# Mutations in a minibinder for a cyanobacterial fibrillin-domain protein

The target is a plastid lipid-associated protein/fibrillin conserved domain-containing protein from Cyanobacteriota.

Target sequence, possibly one domain of the protein: MQLLKKRDRKASLVTSMVDAKMIQSDESAEFDTLCRSTDLFDKQLGSWAFVATPDRSKAASESRMPPAVLGLIRLAVEDLKCFEVVEHQFGYWGLSFTNTVAIQPSNPAFCTNIPPSASGKTVLMGAPKSGLIEVSFKYPVRFVSGLVTSSRRTVLSAGDAEGNPIAQDEMPAPNLVGSNSPIAPGAPLRVKAPNIYRITFYAFDGQLVVDDLTFGF

Starting minibinder: SEELKKIVKENLEELYDEVKEIVDAAEEVPDGEGSDEKYEAAMAQLLYAIYSLKKGNMEGYQRHKRRFLRKLRKLSKKSQEDLLKEVQKGVKN

All structures and binding effects described here come from computation, not from measurement.

1. Problem: What does arginine in place of Lys54 do in the binder's second helix? Solution: The candidate ranks far lower than the start, which remains the working design. Lys54 hydrogen-bonds to the backbone of target Phe83 and rests against target Val85. With arginine no reliable pose emerges, so its broader tip may fit poorly even though the charge is kept.

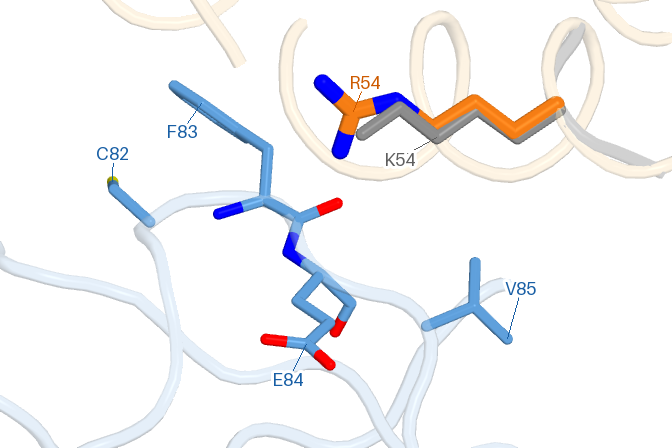
Arginine (orange) in place of Lys54 (gray), overlaid on the earlier pose, with target Cys82, Phe83, Glu84 and Val85 in blue. Here and below, any dashes link polar atoms that lie close in one sampled model; some don't hold up in repeat predictions, and the text doesn't count them.

2. Problem: How does the binder fare with threonine in place of Tyr51, on the same helix? Solution: Computed binding goes down sharply. Tyr51 covers target Val85, Val101, Ala127 and Pro128, a nonpolar patch suited to a broad ring. Threonine is probably too short to span it, and the binder's placement becomes uncertain.

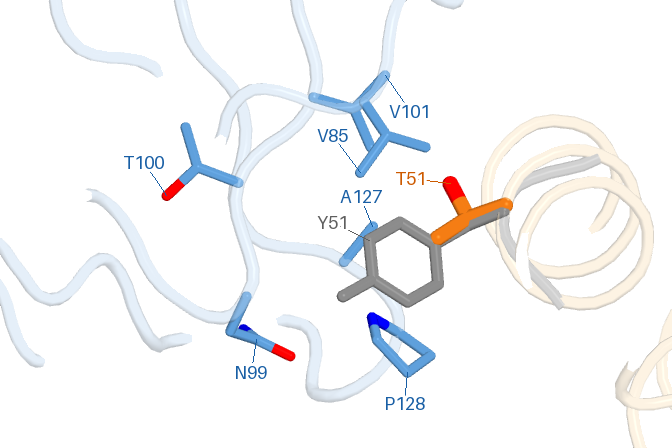
Threonine in place of Tyr51, overlaid on the earlier pose near target Val85, Val101, Ala127 and Pro128.

3. Problem: What follows from histidine in place of Tyr39 in the second helix, together with proline in place of Gly90 in the fourth? Solution: The pair is predicted to impair binding greatly. Tyr39 lies against target Asn107 and Gly90 grazes target Phe83, whereas the candidate has no dependable pose. Proline may distort the helix or crowd the target, but the effects of the two mutations cannot be separated.

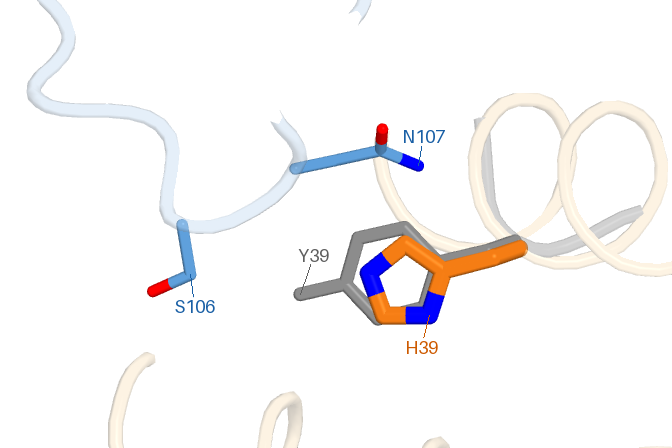
Histidine in place of Tyr39, overlaid on the earlier pose beside target Ser106 and Asn107.

4. Problem: What about tyrosine in place of the binder's Gly90, on its own? Solution: This candidate ranks far lower. Glycine's slight contact with target Phe83 gives way to a complex that cannot be modelled with confidence. A plausible reading is that having no side chain here lets the fourth helix approach the target closely.

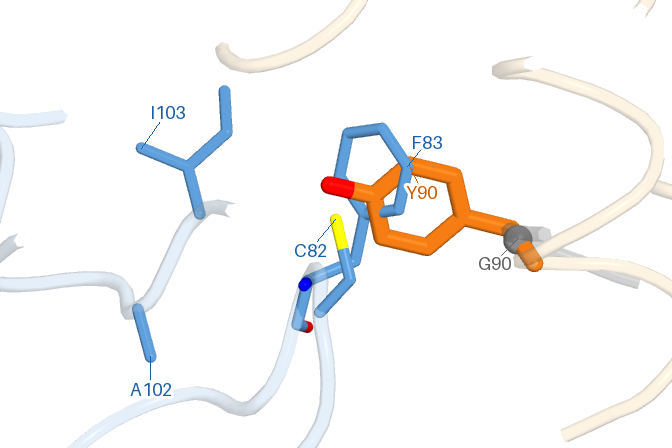
Tyrosine in place of Gly90, overlaid on the earlier pose near target Cys82, Phe83 and Ile103.

5. Problem: How does aspartate in place of Lys92, at the end of the fourth helix, affect the binder? Solution: Computed binding goes up, and this candidate becomes the working design. Neither residue touches the target consistently. Elsewhere, Tyr39 loses its contact with target Asn107, and the backbone of Glu40 loses its hydrogen bond to target Gln207. The contacts do not explain why this charge reversal helps.

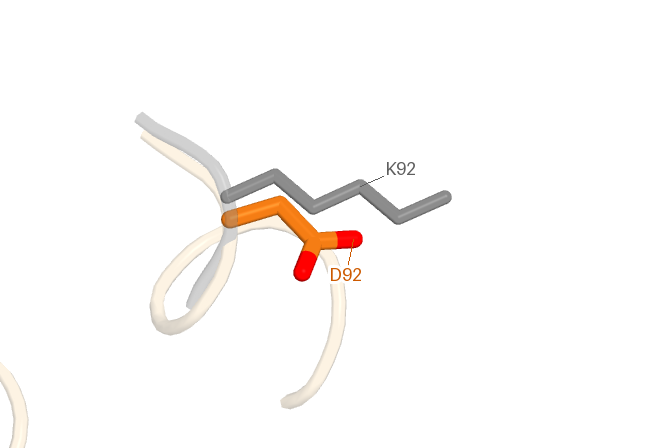
Aspartate in place of Lys92, with no target residue near enough to draw.

6. Problem: What happens with methionine in place of Lys89, also in the fourth helix? Solution: The mutation is predicted to impair binding severely. Lys89 lies along target Cys82 and Phe83, and methionine leaves the pose unresolved. Since methionine offers a similarly long, flexible chain, the missing feature is probably lysine's charged amino group.

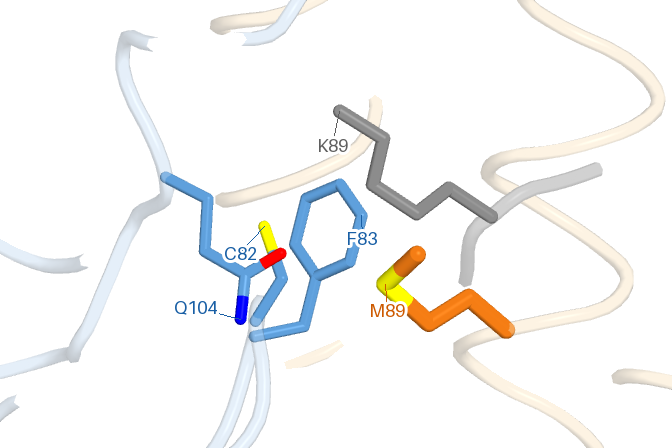
Methionine in place of Lys89, with target Cys82, Phe83 and Gln104.

7. Problem: How does leucine in place of Tyr48, in the binder's second helix, compare? Solution: It ranks far below the working design. The tyrosine sits against target Ala127 and Pro128, while the leucine candidate cannot be placed reliably. Aromatic rings often stack well on proline, and a shorter, branched side chain may be unable to reproduce that fit.

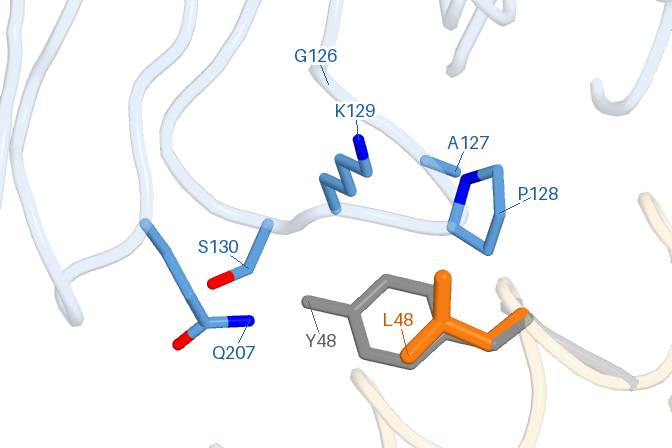
Leucine in place of Tyr48, overlaid on the earlier pose near target Ala127, Pro128 and Ser130.

8. Problem: What is the effect of aspartate in place of the binder's Lys89? Solution: Computed binding goes down steeply. No trustworthy pose remains to show a substitute for lysine's contacts with target Cys82 and Phe83. Aspartate both shortens the side chain and reverses its charge. Taken with methionine, it suggests a preference for a long side chain with a positive, hydrogen-bonding tip.

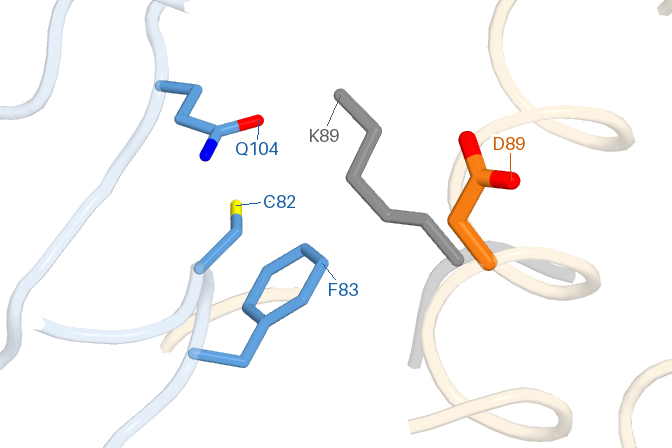
Aspartate in place of Lys89, overlaid on the earlier pose beside target Cys82, Phe83 and Gln104.

9. Problem: What does glutamine in place of Glu86 do in the fourth helix? Solution: The candidate ranks much lower. Glu86 hydrogen-bonds to Ser106 in a target loop, and with glutamine the binder's position is uncertain. The side chains are nearly the same size, which points to the negatively charged carboxylate, a stronger hydrogen-bond acceptor, as the likely difference.

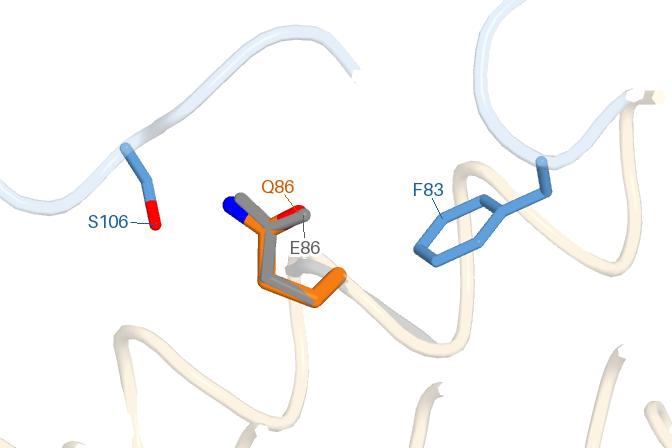
Glutamine in place of Glu86, overlaid on the earlier pose near target Phe83 and Ser106.

10. Problem: How does the binder respond to phenylalanine in place of Met43, in the second helix? Solution: The mutation is predicted to improve binding greatly and joins Asp92 in the working design. Going into this change, Met43 touches only target Phe83. Phenylalanine reaches target Phe83, Ile103 and Met125, and binder Tyr39 regains target Asn107. The larger, rigid ring appears to fill this hydrophobic patch more completely.

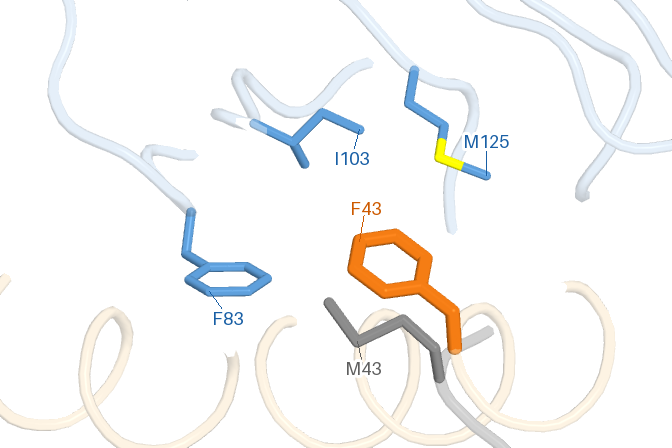
Phenylalanine in place of Met43, with target Phe83, Ile103 and Met125.

11. Problem: What comes of leucine in place of Tyr39, one turn earlier on that helix? Solution: Computed binding goes down. Tyrosine rests on target Asn107, whereas leucine meets target Ala109, and binder Tyr48 loses a contact with target Ser130. Tyrosine's flat ring and polar tip may suit the asparagine better than a purely aliphatic side chain does.

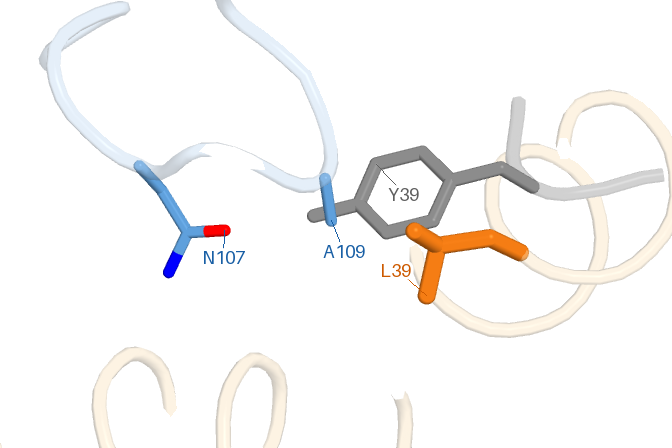
Leucine in place of Tyr39, with target Asn107 and Ala109.

12. Problem: Where does a binder with leucine in place of Gly90 rank? Solution: It ranks far lower than the working design. Glycine only brushes target Phe83, and leucine yields no convincing pose. Like the tyrosine result, this suggests too little room for a bulky side chain, even a hydrophobic one beside an aromatic ring.

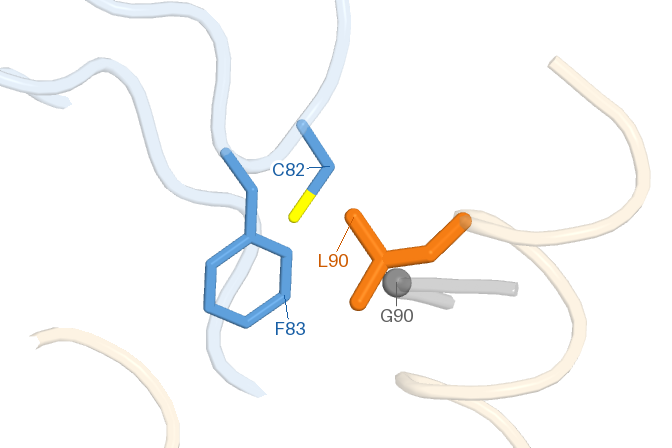
Leucine in place of Gly90, with target Cys82 and Phe83.

13. Problem: What happens with leucine in place of Glu37 and glutamine in place of Glu40, both early in the second helix? Solution: Computed binding goes up, and both mutations enter the working design. Glu37 has no lasting contact, but leucine lies against the target loop at Leu176, Gly178 and Ser179. Gln40 keeps glutamate's contacts with target Phe110 and Leu176, adds Ala109 and hydrogen-bonds to the backbone of Val177. Binder Asp36, Ala44 and Asp82 also engage target Val177, Gln207 and Asn107, respectively, while Leu47 loses target Ala127 and Tyr48 loses target Ser130. Neutral side chains may suit this uncharged loop, though neither mutation can be credited alone.

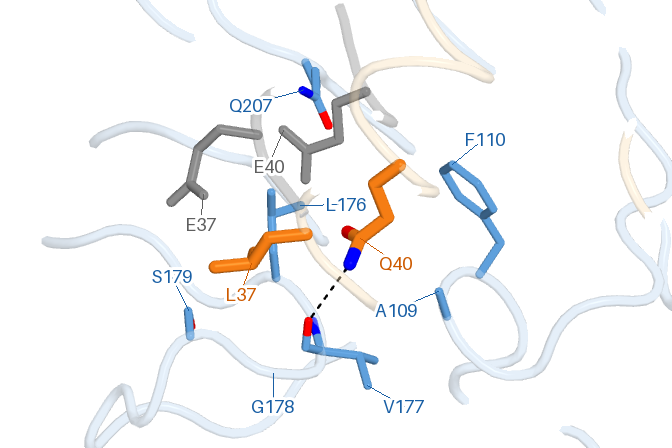
Leucine in place of Glu37 and glutamine in place of Glu40, with target Ala109, Phe110 and Leu176 through Ser179.

14. Problem: How does tyrosine in place of the binder's new Gln40 fare? Solution: It is predicted to impair binding. Tyrosine still touches target Ala109, Phe110 and Leu176, but its hydrogen bond goes to the backbone of Ala109 instead of Val177. Binder Leu47 and Tyr48 gain contacts, while binder Leu37, Ala44 and Tyr51 lose target Ser179, Gln207 and Ala127, respectively. The slimmer glutamine may hold the Val177 loop more favorably.

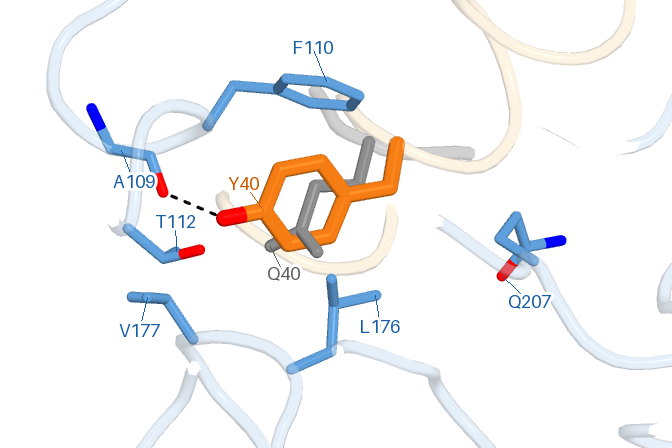
Tyrosine in place of Gln40, with target Ala109, Phe110, Leu176 and Val177.

15. Problem: What does glutamine in place of the binder's Tyr51 do? Solution: Computed binding drops a long way. Tyrosine spans target Val85, Val101, Ala127 and Pro128, while glutamine gives no well-defined complex. It is longer than the threonine tried earlier, but a flexible polar amide is probably a poor substitute for the ring's packing surface.

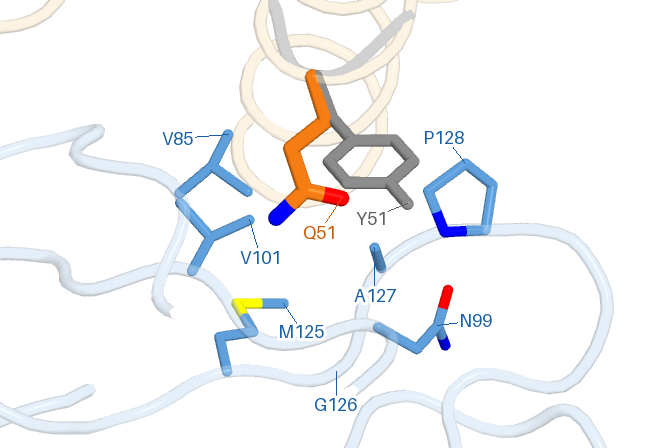
Glutamine in place of Tyr51, overlaid on the earlier pose near target Val85, Val101, Ala127 and Pro128.

16. Problem: And what of histidine in place of the same Tyr51? Solution: This candidate also ranks far lower. Histidine keeps target Val85 and hydrogen-bonds to target Glu87, but gives up Val101, Ala127 and Pro128. Binder Gln40, Phe43 and Lys54 lose contacts too. Together, the mutations at this position suggest that broad nonpolar coverage matters more than an added polar bond.

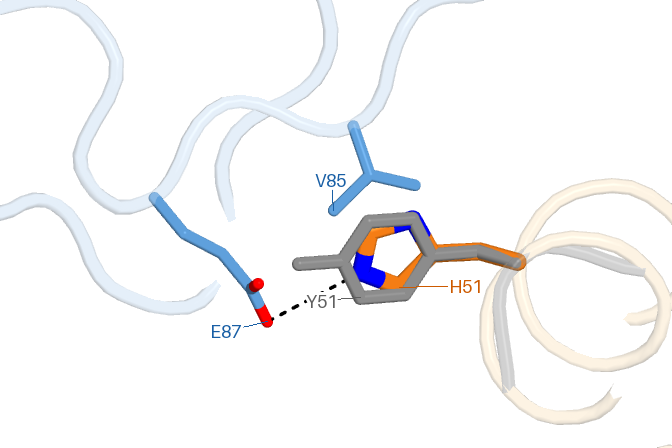
Histidine in place of Tyr51, with the old binder overlaid on the new pose beside target Val85 and Glu87.

17. Problem: What is the effect of phenylalanine in place of Lys5, in the binder's first helix? Solution: Computed binding goes down. Neither residue makes a persistent target contact. Elsewhere, Asp36 loses target Val177 and Leu37 loses target Gly178 and Ser179, while Leu47 and Tyr48 regain target Ala127 and Ser130. The effect may be indirect, as contacts at the mutated position do not account for it.

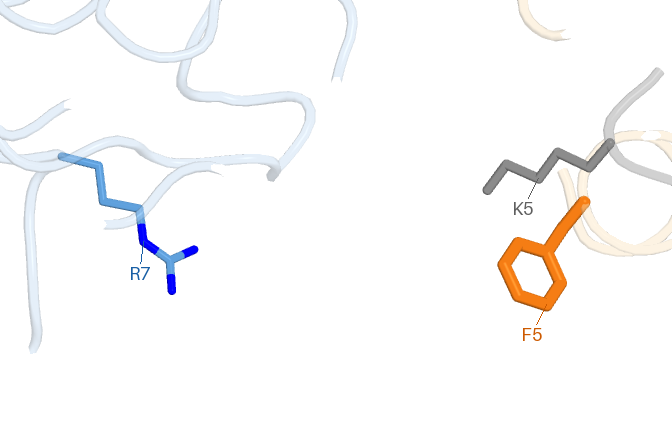
Phenylalanine in place of Lys5, with target Arg7.

18. Problem: How does valine in place of the binder's Glu86 compare? Solution: It is predicted to impair binding greatly. A hydrogen bond to the backbone of target Ser106 gives way to packing against target Phe83, Ala109 and Phe110. Binder Tyr39, Phe43 and Leu47 add contacts, but Asp36 loses target Val177 and Leu37 loses target Leu176 and Gly178. As with glutamine, removing the carboxylate seems costly, and the new packing does not appear to compensate.

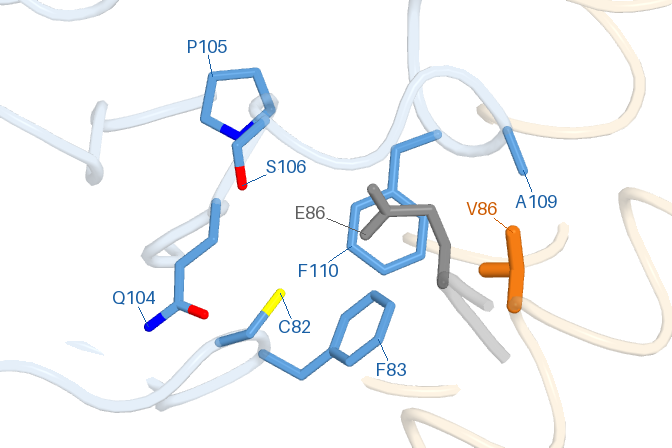
Valine in place of Glu86, with target Phe83, Ser106, Ala109 and Phe110.

The best design overall is candidate 13, which ranks far higher than the start and has a confidently predicted interface. It carries leucine in place of Glu37, glutamine in place of Glu40, phenylalanine in place of Met43 and aspartate in place of Lys92.

Final sequence: SEELKKIVKENLEELYDEVKEIVDAAEEVPDGEGSDLKYQAAFAQLLYAIYSLKKGNMEGYQRHKRRFLRKLRKLSKKSQEDLLKEVQKGVDN

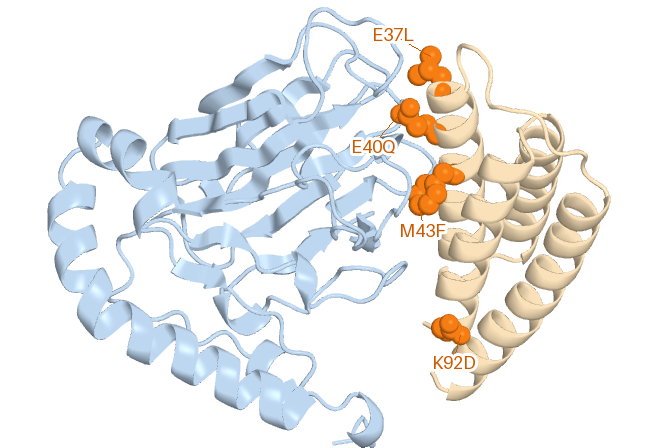
The whole final complex, with the target in pale blue, the binder in pale orange and the side chains that differ from the start as orange spheres.

The predictions favor a binder whose second helix lays large hydrophobic side chains across the target. Phe43 covers target Phe83, Ile103, Phe110 and Met125, with binder Leu47 alongside. Tyr48 and Tyr51 meet target Ala127 and Pro128, and Tyr51 extends to target Val85 and Val101. At one end of the helix, the predictions favor Tyr39 against target Asn107 and the neutral pair Leu37 and Gln40 against the target loop around Val177. At the other, they favor Lys54 bonded to the backbone of target Phe83.

On the fourth helix, they favor a carboxylate at position 86 for target Ser106, lysine at 89 to lie along target Cys82 and Phe83 and bond to Gln104 and Ser106, and glycine at 90. Aspartate at 92 is preferred to lysine for reasons the contacts do not reveal. The changes they disfavor include smaller side chains at the interface tyrosines, tyrosine at 40, bulk at 90 and loss of the charge at 86 or 89. Even similar-looking replacements, such as arginine at 54 or glutamine at 86, carry a large predicted cost.